# Designing a nanobody against Drosophila plutonium

The target is the DNA replication inhibitor plutonium, from Drosophila melanogaster.

Target sequence: MGEINALSCVGQDDVVSLRIVCTMARDGKQHNLEDVDMYGNTALLKACYLGRFECARTLLEFGANIFAMNYFGQNALTLATYAGHLTLVKELLRRRSYKDFNLSSMIPALCVATLQKHSALVAYFTQLDSRGVQETQTVHGLGVAELRGMIKAAGRLDKRNVRSPPTFISNRLR

Starting nanobody, numbered sequentially along the chain: EVQLLESGGGEVQPGGSLRLSCAASGFPFSIYPMSWYRQAPGKQREWVSTIFPRGKTKYAESVKGRFTISRDNAKNTLYLQMSSLRAEDTAVYYCAKGRSLFDMDIENPDNYYWGQGTLVTVKP

A model of the two together, with the target as the first chain:
Amino acid sequence: MGEINALSCVGQDDVVSLRIVCTMARDGKQHNLEDVDMYGNTALLKACYLGRFECARTLLEFGANIFAMNYFGQNALTLATYAGHLTLVKELLRRRSYKDFNLSSMIPALCVATLQKHSALVAYFTQLDSRGVQETQTVHGLGVAELRGMIKAAGRLDKRNVRSPPTFISNRLR
Amino acid sequence: EVQLLESGGGEVQPGGSLRLSCAASGFPFSIYPMSWYRQAPGKQREWVSTIFPRGKTKYAESVKGRFTISRDNAKNTLYLQMSSLRAEDTAVYYCAKGRSLFDMDIENPDNYYWGQGTLVTVKP
Repeated sequence: MGEINALSCVGQDDVVSLRIVCTMARDGKQHNLEDVDMYGNTALLKACYLGRFECARTLLEFGANIFAMNYFGQNALTLATYAGHLTLVKELLRRRSYKDFNLSSMIPALCVATLQKHSALVAYFTQLDSRGVQETQTVHGLGVAELRGMIKAAGRLDKRNVRSPPTFISNRLR
Repeated sequence: EVQLLESGGGEVQPGGSLRLSCAASGFPFSIYPMSWYRQAPGKQREWVSTIFPRGKTKYAESVKGRFTISRDNAKNTLYLQMSSLRAEDTAVYYCAKGRSLFDMDIENPDNYYWGQGTLVTVKP
């Protein structure tokens, strides 16, 4: 038996136990919904990445910070977008606007969808507010055009680094 | 073209210090996690440290407290300040760029692209 907390419940997609954990956190008895894993992900962020729709909805119902950001500068919308979870993206945007999420991430969701070639998500974001979405920049001022250059550069980097990767020890992290 | 060019390696006495640099070009440096790896003679390449885009740092236990990773996004440069160096720190040190913006397994060398390395030798 592992430790029961919001992160572990999300990992197991255990909505029933998660609701109990959330109730205890709300009542101030035990648990904190904003506790993070080693990468800075809250339970909500982990749920968005894994596509745990009911877990994500439960966490939001109990007041999880919808604008939480991990160590990579990713929020719920960017993680759901990266992983291609359109239904979860729609649930997040039912609660807060695309613009609000963009203000609390280092890379806007449209940029993420473009980099990951999630064409359905690109179309979805574009129809929300085409001018505002297309003019959105990262916190470092990178727009969609600059980020598309990154895709080309990453491809060339793969070809230039043709040597086999070294044998590594960290396989045991699995 | 994307390049990672390490420098600052050399010979040093035990207890000494070195500062490694990695000049990066051809990609938007500031939004990628960046790492240092090292490979001692006859050994497998091992993770040393990572700095995340938001500035959070993580270290292998063997170097924690002695090494400091940092980045200068304006200069597209990654640094590793090494102090209290020991013989077991002798290795080729590699600058490593995360292969993808969203790969969370920072200790998996398959998730990185590599520079050519710079040799650090700590004399016995």

All structures and binding effects here are computed rather than measured, and they may be mistaken.

Variant 1. It seems, from the prediction, that the binder with tryptophan in place of Tyr32 binds less strongly than the starting design, which remains the incumbent. This CDR1 tyrosine has no steady partner, and the larger ring only grazes the target's Ile151 and Asp158. The binder shifts, pulling its Ser30 off target His140 and its Pro53 off target Phe72 and Met106. The extra bulk may cost more packing than it adds.

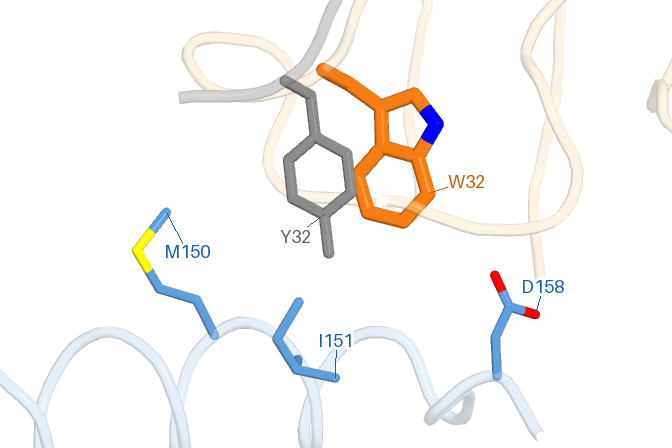
Tryptophan in place of Tyr32, with the old side chain gray, the new one orange, and target residues Met150, Ile151 and Asp158 blue. The close-ups each come from a single predicted structure, whose polar contacts are dashed; only those that persist from model to model count as bonds in the text.

Variant 2. The binder bearing alanine in place of Pro28, threonine in place of Arg54 and leucine in place of Arg99 is predicted to perform like the incumbent, which stays. In CDR1, Ala28 keeps target Met150 and adds Leu142. In CDR2, Thr54 hydrogen-bonds to the target backbone at Tyr71 but lacks arginine's bonds at Met69 and Asn70. In CDR3, Leu99 trades a salt bridge with target Asp158 for packing against Leu157 and Asn161. Gains and losses plausibly cancel.

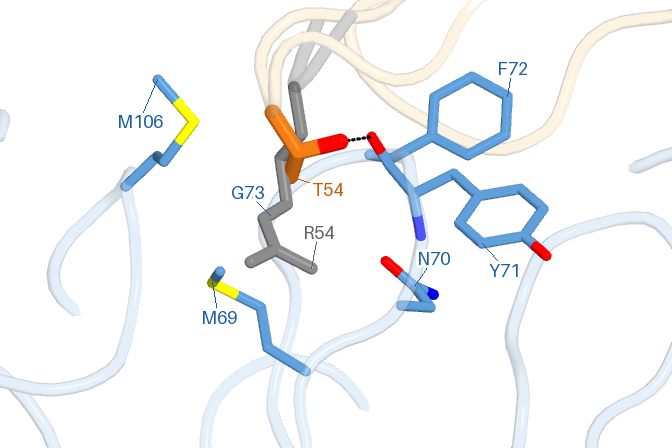
Threonine in place of Arg54, beside target residues Met69 through Gly73 and Met106.

Variant 3. With tryptophan in place of the binder's Leu101, the modeled complex is about equally stable, so the incumbent stands. This CDR3 leucine offers a backbone hydrogen bond to target Gln74, whereas tryptophan spreads across the target's Gln74, Tyr82, Ile107, Val112 and Leu115. However, the binder's neighboring Phe102 loses its hold on Gln74, Tyr82 and Val112. One aromatic ring appears simply to replace another on the same patch.

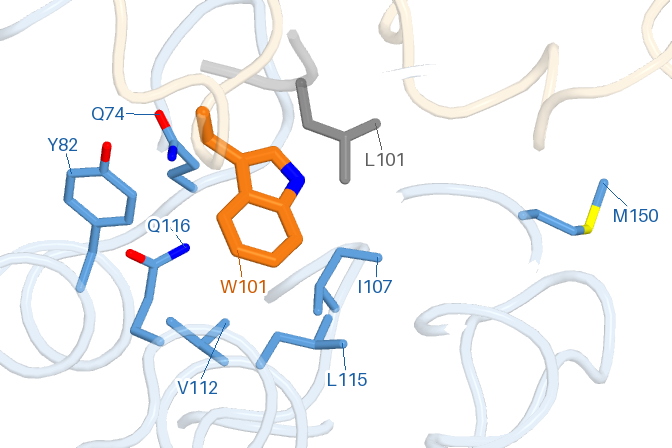
Tryptophan in place of Leu101, with target residues including Gln74, Tyr82, Ile107, Val112 and Leu115.

Variant 4. Putting phenylalanine in place of the binder's Glu107 is expected to make binding tighter, and this variant becomes the incumbent. The CDR3 glutamate rests against target Leu173, while the phenylalanine, in a shifted pose, lies against target Met38. The backbone of binder Phe102 also gains a hydrogen bond to target Tyr49. Methionine is a good partner for an aromatic ring, and covering it with a nonpolar side chain may explain the gain.

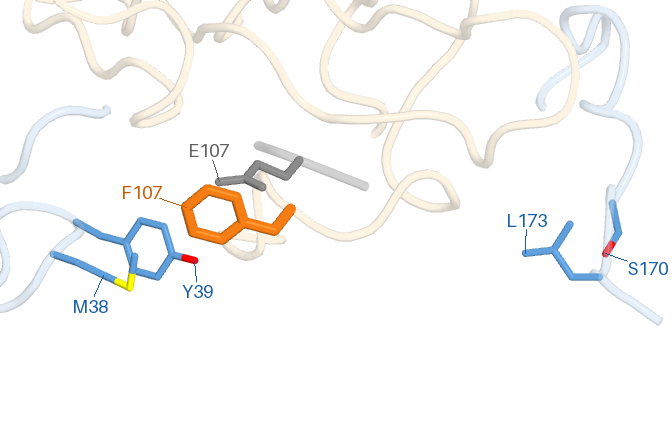
Phenylalanine in place of Glu107, with target residues Met38, Tyr39, Ser170 and Leu173.

Variant 5. The modeled complex suggests that isoleucine in place of the binder's Phe102 greatly loosens binding relative to the incumbent, and it is dropped. The CDR3 ring touches the target's Gln74, Leu79, Tyr82 and Val112, but isoleucine reaches only Tyr82 and Val112. The binder's Pro33 and Pro53 also slip off target Phe72. A smaller, branched side chain probably fills this largely hydrophobic site less well than a flat ring.

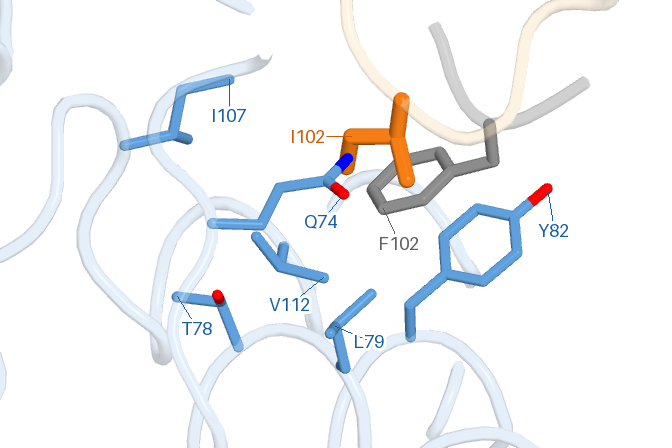
Isoleucine in place of Phe102, with target residues including Gln74, Leu79, Tyr82 and Val112.

Variant 6. When tyrosine in place of Lys97 and glutamate in place of Phe107 enter the incumbent's CDR3, predicted binding declines sharply, and neither is kept. Lys97 has no steady contact, and tyrosine merely brushes target Ala154. Glu107 gives up target Met38 for a glancing touch on Thr167, while binder Phe52 loses target Tyr39. Undoing variant 4 probably contributes, though the tyrosine may share the blame.

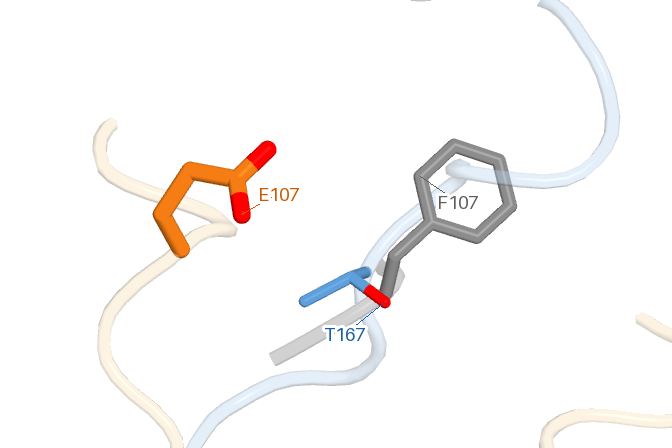
Glutamate in place of Phe107 near target Thr167, with the old binder laid onto the new pose.

Variant 7. The binder with isoleucine in place of Phe52 and serine in place of Arg54 seems, by computation, to bind far less strongly than the incumbent, and is set aside. In the incumbent's CDR2, Phe52 nestles among the target's Tyr39, Tyr71 and Phe72, and Arg54 hydrogen-bonds to the target backbone at Met69 and Asn70. The variant cannot be placed reliably, so its contacts are unknown. Lost aromatic packing is a reasonable guess, but the substitutions cannot be separated.

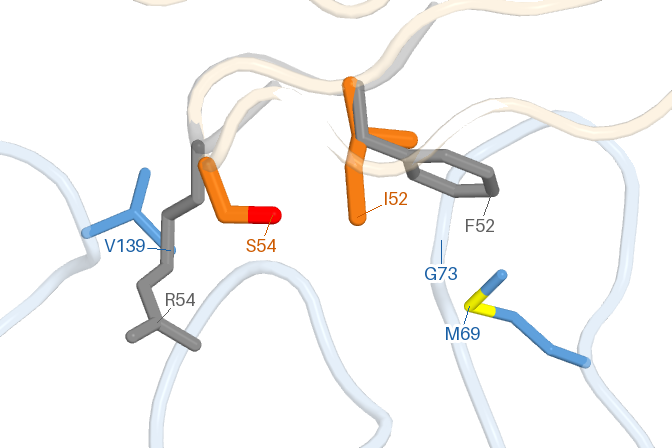
Serine in place of Arg54 and isoleucine in place of Phe52, with target Met69, Gly73 and Val139 and the old binder laid onto the new pose.

Variant 8. The binder bearing valine in place of Arg54, glutamine in place of Ser100 and threonine in place of Ile106 roughly matches the incumbent in predicted binding and is not adopted. Val54 loses arginine's hydrogen bonds but still touches target Met69 and Tyr71, pairing backbone to backbone with the latter. Gln100 skims target Asp158, where serine has no steady partner, and Thr106 loses isoleucine's contact with target Tyr39. The long arginine appears dispensable.

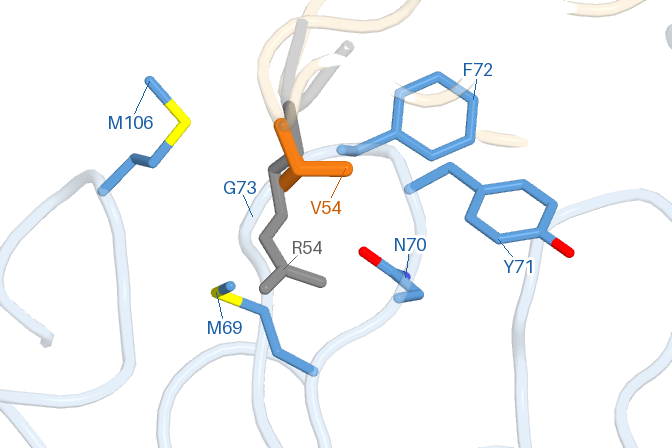
Valine in place of Arg54, beside target residues Met69 through Gly73 and Met106.

Variant 9. With leucine in place of Ile31 and valine in place of Arg54, the binder forms a complex predicted to be more stable, and becomes the incumbent. In CDR1, Leu31 meets target Met106 just as isoleucine does. Val54 again exchanges arginine's hydrogen bonds for a backbone bond with target Tyr71. As the pose shifts, binder Phe102 gains target Gln116 and loses Tyr49 and Gln74. These contacts do not clearly explain the gain, and the credit belongs to the pair.

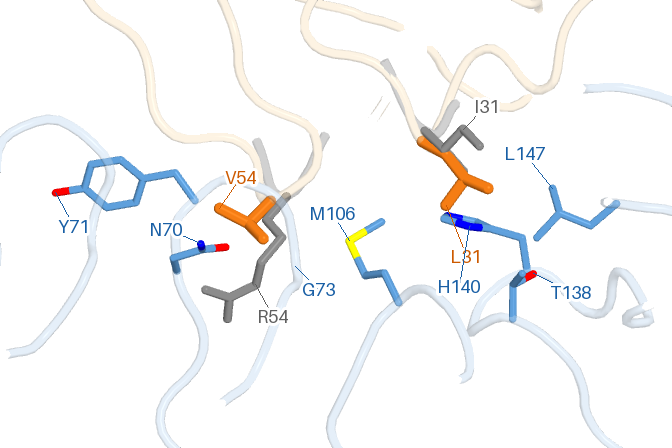
Valine in place of Arg54 and leucine in place of Ile31, with target residues including Asn70, Tyr71, Met106 and His140.

Variant 10. Giving the binder's CDR3 leucine in place of Arg99, asparagine in place of Asp103 and valine in place of Ile106 is expected to make binding slightly tighter, and all three join the incumbent. Arg99 has no steady contact by now, and leucine just reaches target Val162. Asn103 drops aspartate's faint touch on target Phe72. Val106 contacts that ring instead of target Tyr39, which binder Phe107 picks up. This modest repacking may account for the small gain.

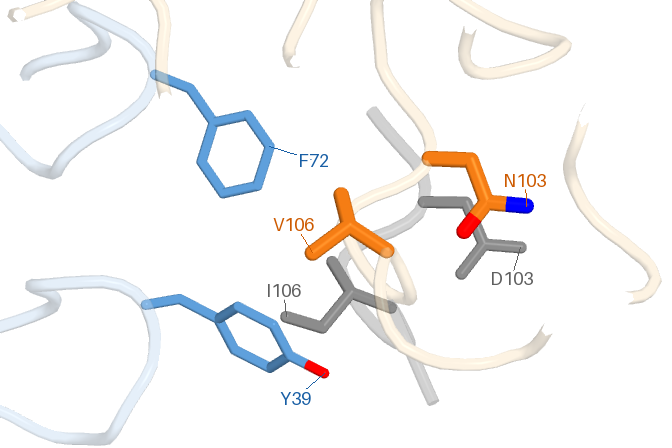
Valine in place of Ile106 and asparagine in place of Asp103, with target Tyr39 and Phe72.

Variant 11. The modeled complex suggests that tryptophan in place of Pro28, valine in place of Pro53 and tyrosine in place of Val106 greatly loosen the binder's grip, so the incumbent stays. Trp28 keeps target Leu147 and Met150, exchanging Ile151 for Leu115 and Leu142. Val53 retains proline's partners and adds a backbone bond to target Tyr71, while Tyr106 leaves target Phe72 for Tyr39 and Leu173. Elsewhere, the binder's Leu31, Met104 and Phe107 lose target Met106, Phe72 and Tyr39, respectively. Bigger rings and less rigid loops may disturb the wider fit.

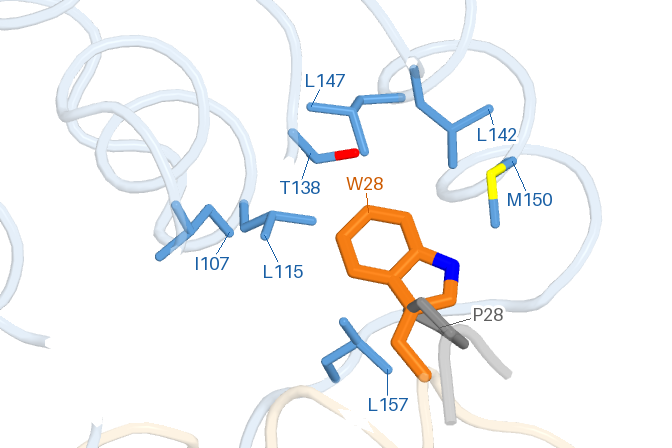
Tryptophan in place of Pro28, with target residues including Leu115, Leu142, Leu147 and Met150.

Variant 12. When isoleucine in place of Leu31 and arginine in place of Val54 are introduced into the incumbent, predicted binding falls steeply, and both are discarded. Ile31 meets target Ile107 instead of Met106. Arg54 keeps valine's contacts with target Tyr71 and adds Phe72 and Gly73. The contacts hardly explain so large a drop, but this reversal of variant 9 again favors leucine and valine together.

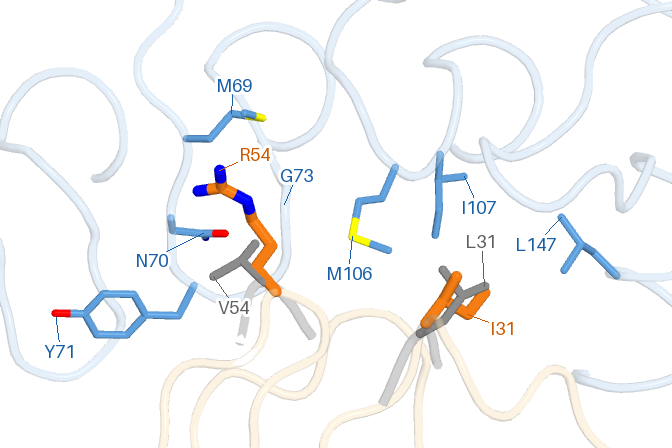
Arginine in place of Val54 and isoleucine in place of Leu31, with target residues including Tyr71, Gly73, Met106 and Ile107.

Variant 13. It seems, from the prediction, that the binder with glutamine in place of Ser100 binds about as strongly as the incumbent, so serine stays. Neither side chain at this CDR3 position steadily touches the target. That probably explains the indifference, even though the pose shifts and brings the binder's framework against target Phe168 and Ile169.

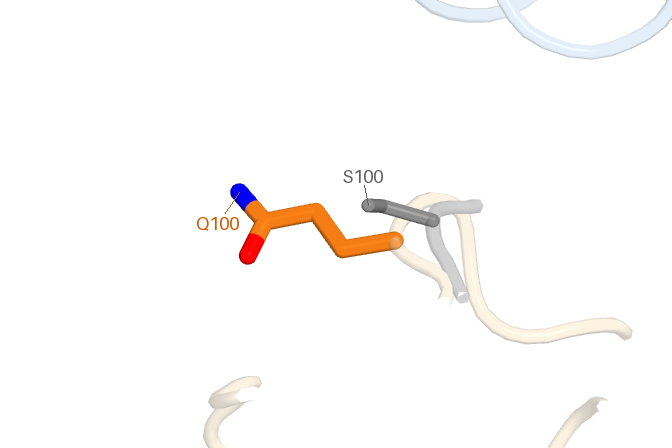
Glutamine in place of Ser100, with no target residue close enough to be drawn.

Variant 14. The binder bearing threonine in place of Val54, arginine in place of Phe107 and glutamate in place of Pro109 is predicted to underperform the incumbent and is not kept. Thr54 stays on target Tyr71 and adds Met69 and Met106. In CDR3, Glu109 grazes target Val162, where proline has no steady contact, and Arg107 abandons target Met38 and Tyr39. Losing the ring is a likely cause, consistent with variants 4 and 6, though it is not isolated here.

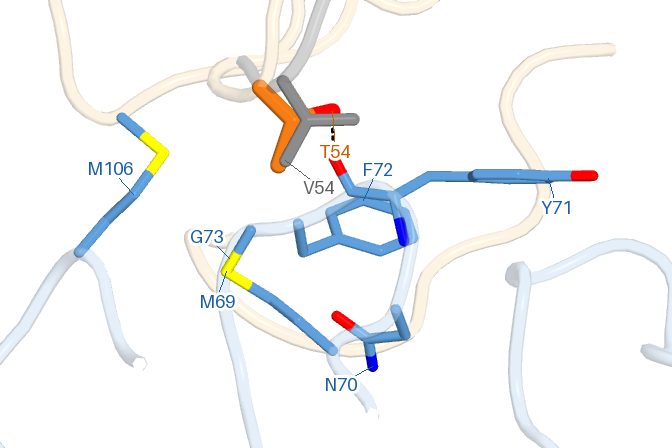
Threonine in place of Val54, beside target residues Met69 through Gly73 and Met106.

The best design overall is variant 10, which has a confidently modeled interface and is predicted to bind far better than the start. It carries forward Leu31, Val54, Leu99, Asn103, Val106 and Phe107.

Final sequence: EVQLLESGGGEVQPGGSLRLSCAASGFPFSLYPMSWYRQAPGKQREWVSTIFPVGKTKYAESVKGRFTISRDNAKNTLYLQMSSLRAEDTAVYYCAKGLSLFNMDVFNPDNYYWGQGTLVTVKP

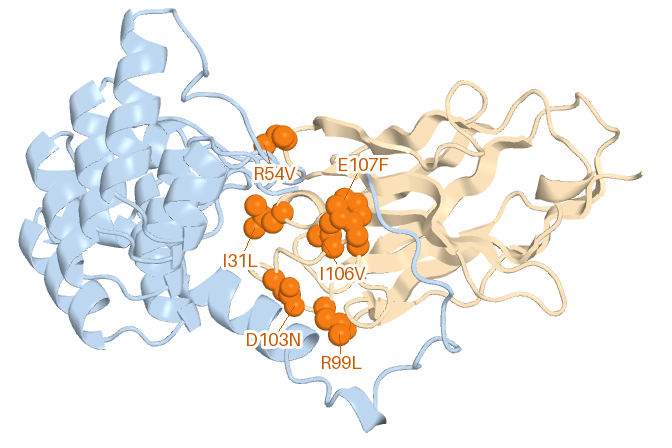
The final complex, with the target pale blue, the binder pale orange and side chains that differ from the start as orange spheres.

The predictions favor a largely nonpolar interface. The clearest preferences are for aromatic rings at binder position 102, against target Tyr82 and Val112, and at 107, against target Met38 and Tyr39. The target's Tyr71 and Phe72 form another hub, surrounded by the binder's Pro33, Phe52, Pro53, Met104 and Val106. Leucine at binder position 31 and valine at 54 are favored as a pair, meeting target Met106 and Tyr71, while the compact Pro28 lies along the target's Leu147, Met150 and Ile151.

The same predictions argue against tryptophan at binder position 32, isoleucine at 102 and probably any charge at 107. Less certainly, because the substitutions come in combination, they discourage removing the ring at 52 or adding bulky rings at 28 and 106. Above all, they favor judging a substitution by the whole interface, since new contacts at one position often displace others.